# Side-chain swaps in a minibinder against a Phenylobacterium GFA family protein

The target is a GFA family protein from Phenylobacterium, possibly a single domain of it.

Target sequence: MSEPANVRVCHCRLCQRWTGAPFFARAIFLAETFEWSGETTSAETSPRIVRRSCARCGTPLFACPNDPPARIGVAIATCDDRDALTPTVHIWTSAKVGWLSLDDGLDQDLETYVARPPRS

Starting binder, a helical chain of 69 residues: NLSNAEIVREVLERGGLSPEQERLLRAAAEMGMDFVPYMRRRGIRSFRELIASLLQLFRDEDNFLDSML

The site combines target strands bearing R26, I28, I49, R51 and R71, a helical stretch around R13 and L14, and loops bearing P47, W92 and L110 through Y113. Every structure and every effect on binding here is computed, not measured. Each round alters the current lead, initially the starting binder, and swapped residues always belong to the binder.

## Round 1: M31E+E61W

M31, in helix 2, lies against target C12, L14 and W92 and makes a backbone hydrogen bond with R13. E61, in helix 5, forms a salt bridge with target R48. The variant comes out far behind in the prediction, with no reliable placement. Putting a carboxylate among nonpolar groups and removing an ion pair could each be costly.

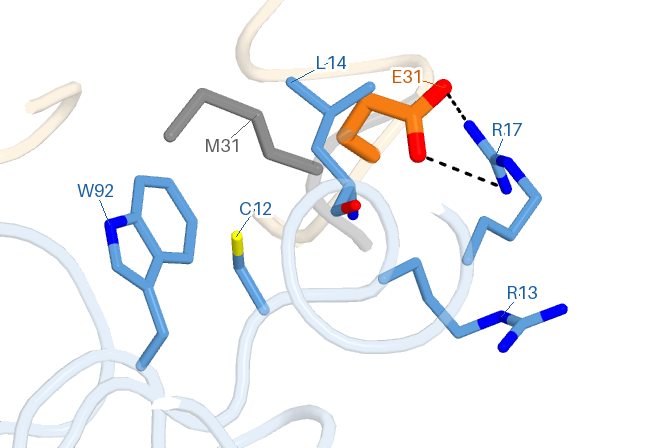
M31E near target C12, R13, L14 and W92, with the old side chain gray, the new one orange and target residues blue. Dashes in these pictures mark polar contacts in a single prediction; a bond that most other predictions lack is treated as absent in the text.

## Round 2: L24A+L57I

L24 in helix 2 rests on target P47, and L57 in helix 4 on target T112. The prediction comes out about level, and the lead is unchanged. A24 loses steady contact while I57 still reaches T112, suggesting that the leucine at 24 contributes little.

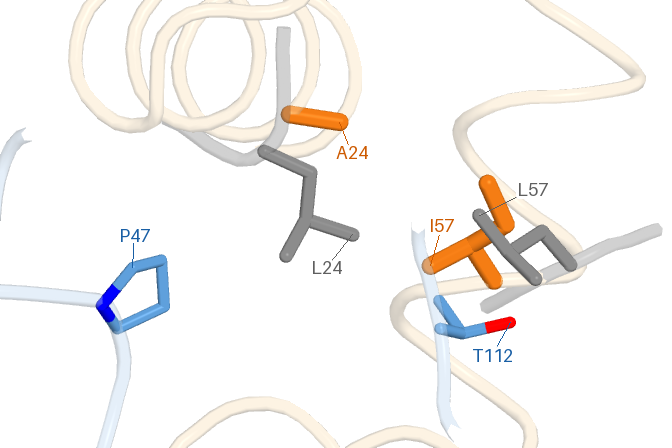
L24A and L57I with target P47 and T112.

## Round 3: R41F+N63D

R41, in helix 3, leans on target L110 and pairs with E111, while N63 in helix 5 grazes target Y113. This pair falls behind in the prediction and has no dependable pose. Phenylalanine cannot replace the salt bridge, a plausible cost, though the added negative charge at 63 may also matter.

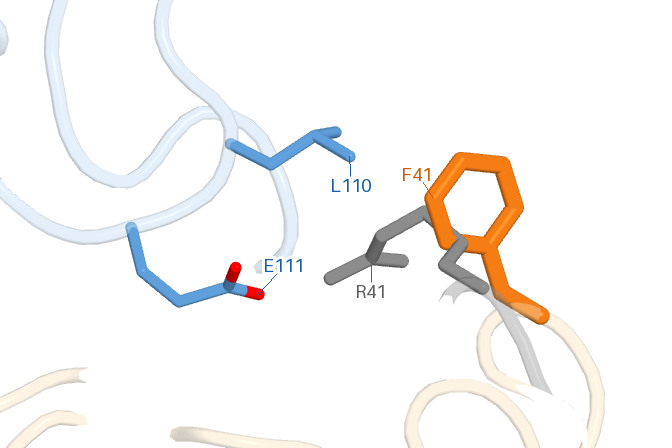
R41F beside target L110 and E111.

## Round 4: L24Y+M31A

The swaps replace the leucine on target P47 and the methionine against target C12, L14 and W92. The design comes out ahead in the prediction and becomes the current lead.

Y24 has no steady partner. A31 keeps the backbone bond to target R13 and still touches W92, so a long side chain seems unnecessary there. Elsewhere, binder S67 loses its bond to target R26, and binder R23 approaches the like-charged target R48. These contacts do not readily explain the gain.

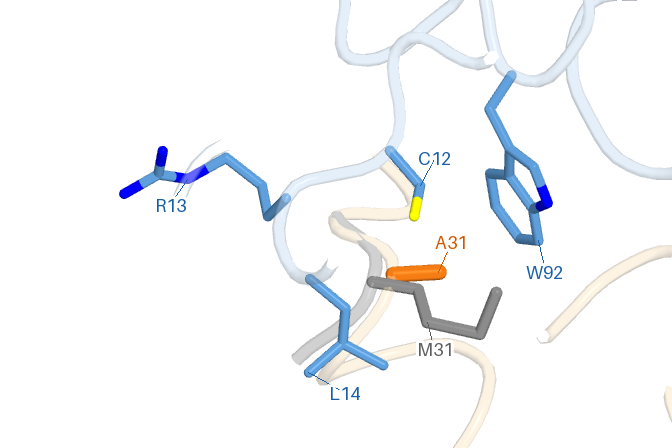
M31A with target C12, R13, L14 and W92.

## Round 5: A28I+F58I

A28 in helix 2 just brushes target W92, and F58 in helix 4 sits on target T112. The prediction puts the variant far behind, without a trustworthy pose. A branched side chain may not fit at 28, or losing the ring at 58 may disturb the binder's own core.

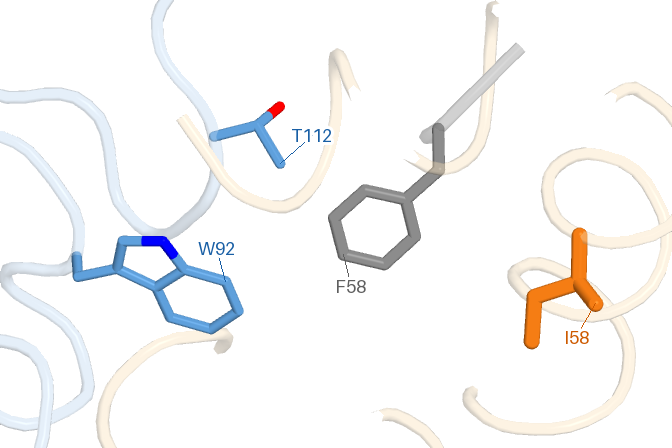
F58I near target W92 and T112, with the variant laid onto the earlier design's pose.

## Round 6: A52E+M68L

A52 in helix 4 has no steady target contact. M68, in helix 5, hydrogen-bonds through its backbone to target R51. Together the swaps come out far ahead in the prediction, and both join L24Y+M31A in the current lead.

L68 keeps the R51 bond and nestles against target I49 and W92. Binder A27 picks up target P47, A31 picks up C12, and R42 gains a salt bridge to E111, though some other contacts with E111 and T112 lapse. A compact, branched leucine plausibly fits between the two hydrophobic side chains better than flexible methionine. E52 remains out of contact, but an indirect contribution cannot be excluded.

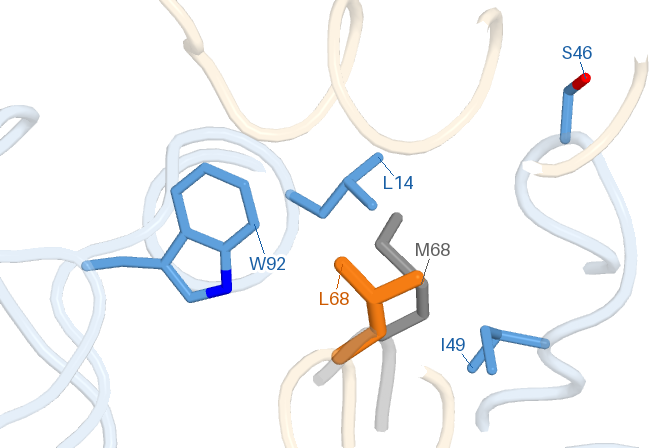
M68L among target L14, S46, I49 and W92.

## Round 7: E30M+L68W

E30 in helix 2 touches target L14 and bonds through its backbone to R17. L68 holds target I49, W92 and R51. Here the design drops far behind in the prediction. M30 preserves the old contacts, whereas W68 only skims its neighbors, losing I49 and the R51 bond. The indole is probably too large, although the lost charge at 30 may contribute.

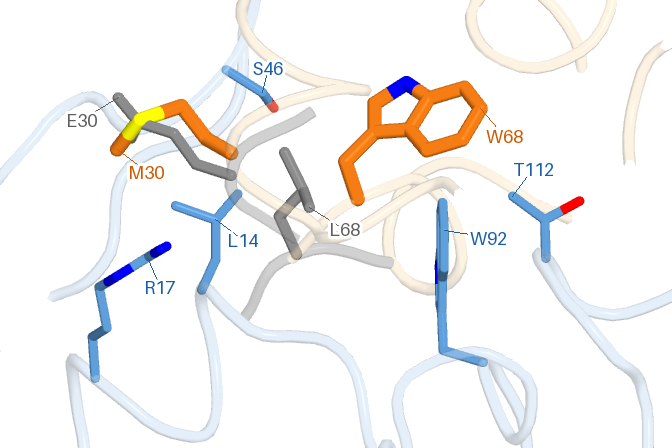
L68W and E30M near target L14, R17, S46 and W92, with the old binder laid onto the new pose.

## Round 8: R23Q+N63T

R23 in helix 2 rests on target P47. In the current lead, N63 lies against target Y113 and hydrogen-bonds to its backbone. The result is far behind in the prediction. Q23 still meets P47, but T63 has no steady partner, and binder F64 lets go of target T112. Threonine may be too short to stand in for the asparagine amide.

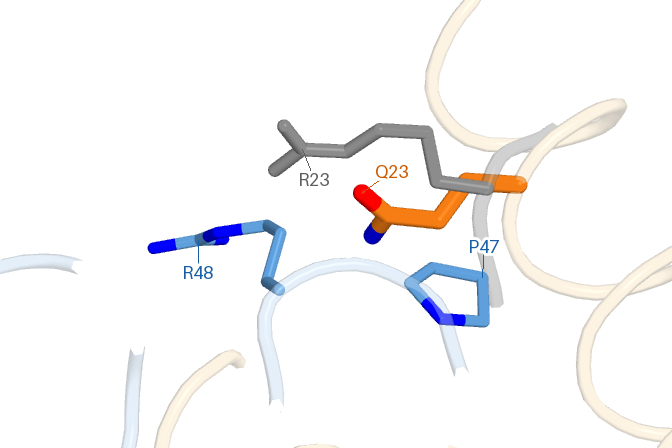
R23Q beside target P47 and R48.

## Round 9: N63D+L69Q

N63 supplies that bond to target Y113, and the terminal L69 sits in a largely nonpolar patch of target I28, I49, A63, C64 and P65. This variant, too, lands far behind in the prediction.

The pose shifts, D63 disengages, and Q69 trades the patch for a backbone bond to target R71. Charged aspartate cannot donate a hydrogen bond as asparagine does, and glutamine is a poor match for a greasy surface, so either could be responsible.

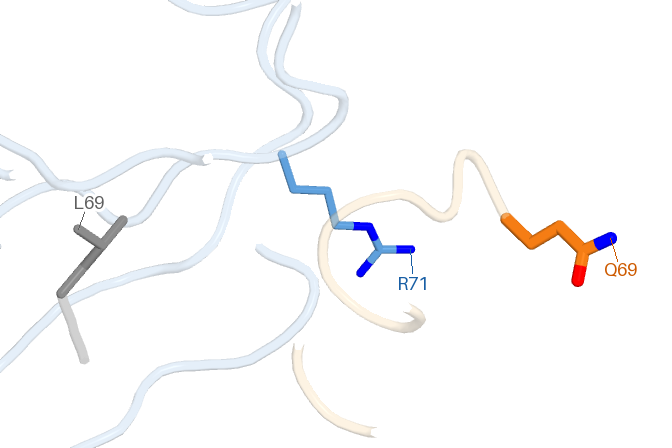
L69Q near target R71, with the old binder laid onto the new pose.

## Round 10: M33F+L68F

M33, in the loop after helix 2, touches target W92, which L68 also contacts along with I49. With both made aromatic, the design comes out far behind and the prediction finds no convincing pose. As with tryptophan at 68, crowding around W92 is a reasonable guess.

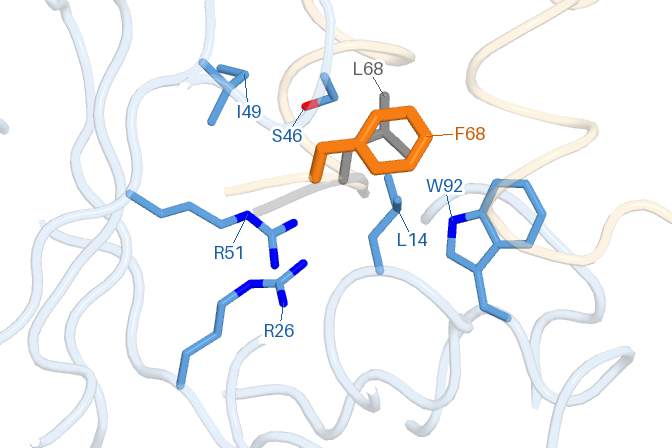
L68F among target L14, R26, S46, I49, R51 and W92.

## Round 11: F64Y+L65I

In helix 5, F64 lies on target T112 and L65 on target P65. The pair comes out behind in the prediction. Y64 now hydrogen-bonds to the backbone of target P47 and I65 adds I49, but binder N63 loses its bond to Y113. The new contacts seem to come at the expense of the helix's previous seating.

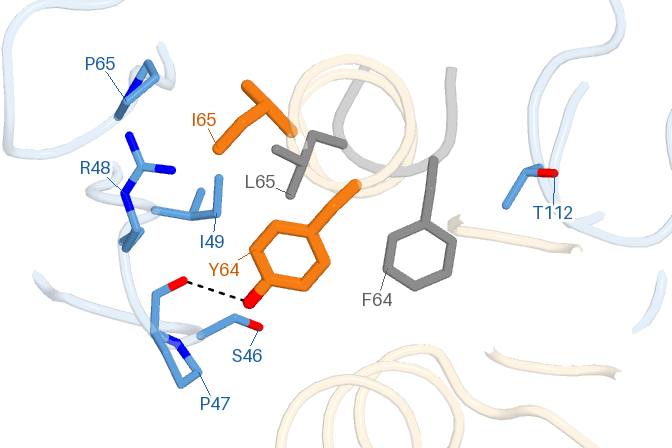
F64Y and L65I with target P47, I49, P65 and T112.

## Round 12: G32Q+R41Y

The loop residue G32 lightly touches target R13 and A95, while R41 engages target L110 and E111. In the prediction the variant trails far behind, its placement uncertain. Tyrosine forfeits the salt bridge, and the turn at 32 may need glycine's backbone freedom.

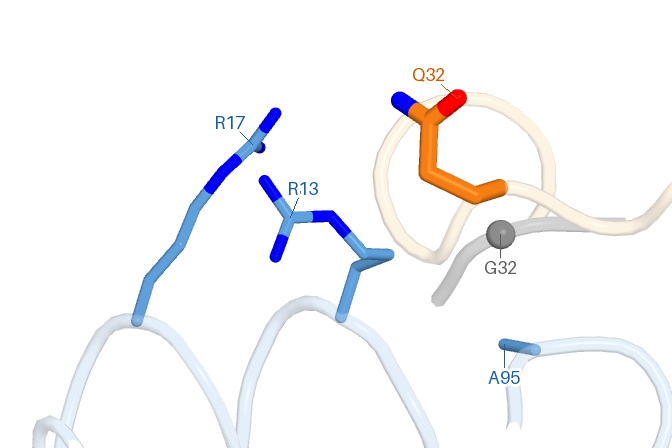
G32Q near target R13, R17 and A95.

## Round 13: A28K+F64L

A28 is at the edge of target W92, and F64 covers target T112. Again the design comes out far behind, with no reliable predicted pose. Position 28 may lack room for lysine, and leucine at 64 offers less surface than the ring.

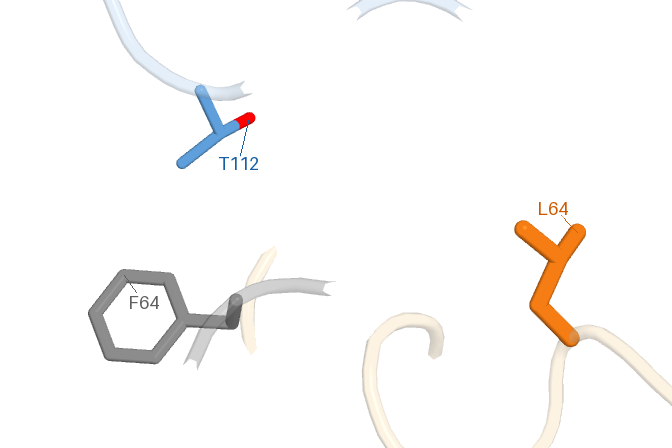
F64L by target T112, with the variant laid onto the earlier design's pose.

## Round 14: R41E+L57F

R41 is the partner of target L110 and E111, and L57 contacts target T112. The prediction leaves this combination far behind. F57 still touches T112, but E41 only brushes L110 and the salt bridge is gone. Repulsion from E111 is likely, and all the replacements tried at 41 share the loss of positive charge, though none is tested alone.

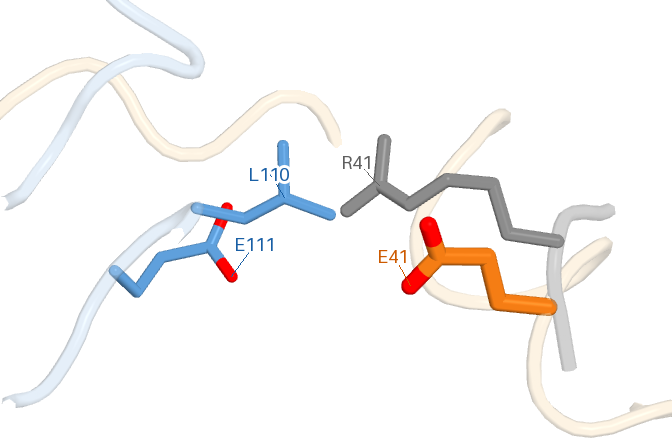
R41E beside target L110 and E111.

## Round 15: N63Y+D66Q

N63 bonds to target Y113. D66, also in helix 5, forms a salt bridge with target R71, touches I28 and bonds through its backbone to R26. The variant finishes far behind in the prediction. Y63 merely grazes target T112, and Q66 has just a backbone bond to target R8. Losing these polar anchors probably loosens the whole helix.

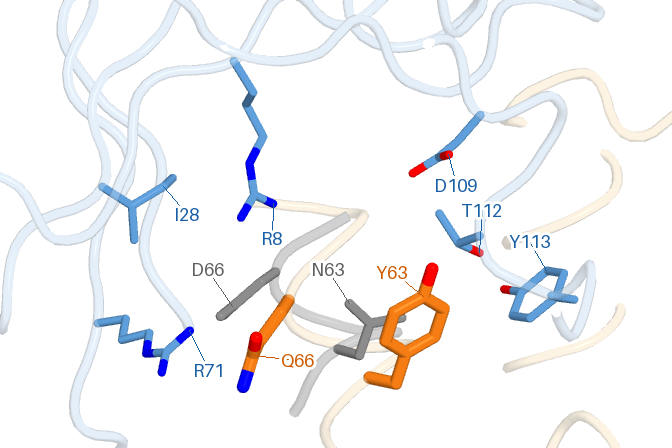
N63Y and D66Q with target R8, I28, R71, T112 and Y113.

## Round 16: R23N+A28R

R23 contacts target P47, and A28 skims target W92. These swaps come out far behind in the prediction, which cannot place the binder with confidence. Every enlargement tried at 28 coincides with an uncertain pose, hinting at tight space, although each comes with a second swap.

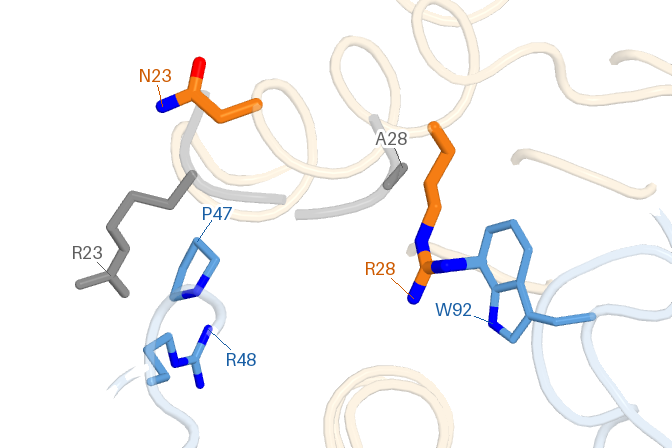
R23N and A28R near target P47, R48 and W92.

## The resulting design

The best design is the lead from round 6, carrying L24Y+M31A+A52E+M68L. It comes out far ahead of the start, with a confidently predicted interface.

Final sequence: NLSNAEIVREVLERGGLSPEQERYLRAAAEAGMDFVPYMRRRGIRSFRELIESLLQLFRDEDNFLDSLL

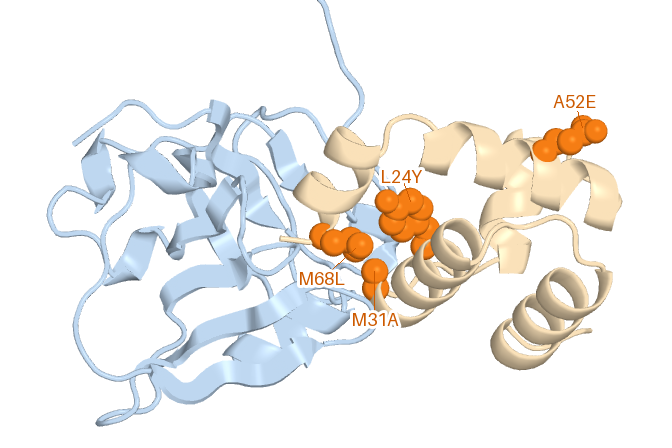
The final complex, with the target pale blue, the binder pale orange and side chains that differ from the start as orange spheres.

## What this target wants from a binder

Because the swaps come in pairs, single-position preferences are inferences. The predictions favor an interface carried largely by the binder's C-terminal end: leucine at 68 against target I49 and W92, and leucine at 69 on the patch around target I28 and P65. Just upstream, they favor asparagine at 63 for the backbone of target Y113, phenylalanine at 64 on T112, and aspartate at 66 facing R71.

Elsewhere they favor arginine at binder 41, with R42 alongside, to pair with target E111, and small residues at 28, 31 and 32 near target W92 and R13. Position 24 appears tolerant. What they disfavor is aromatic bulk at 68, larger side chains at 28, a polar residue at 69, and giving up the amide at 63 or the charges at 41 and 66.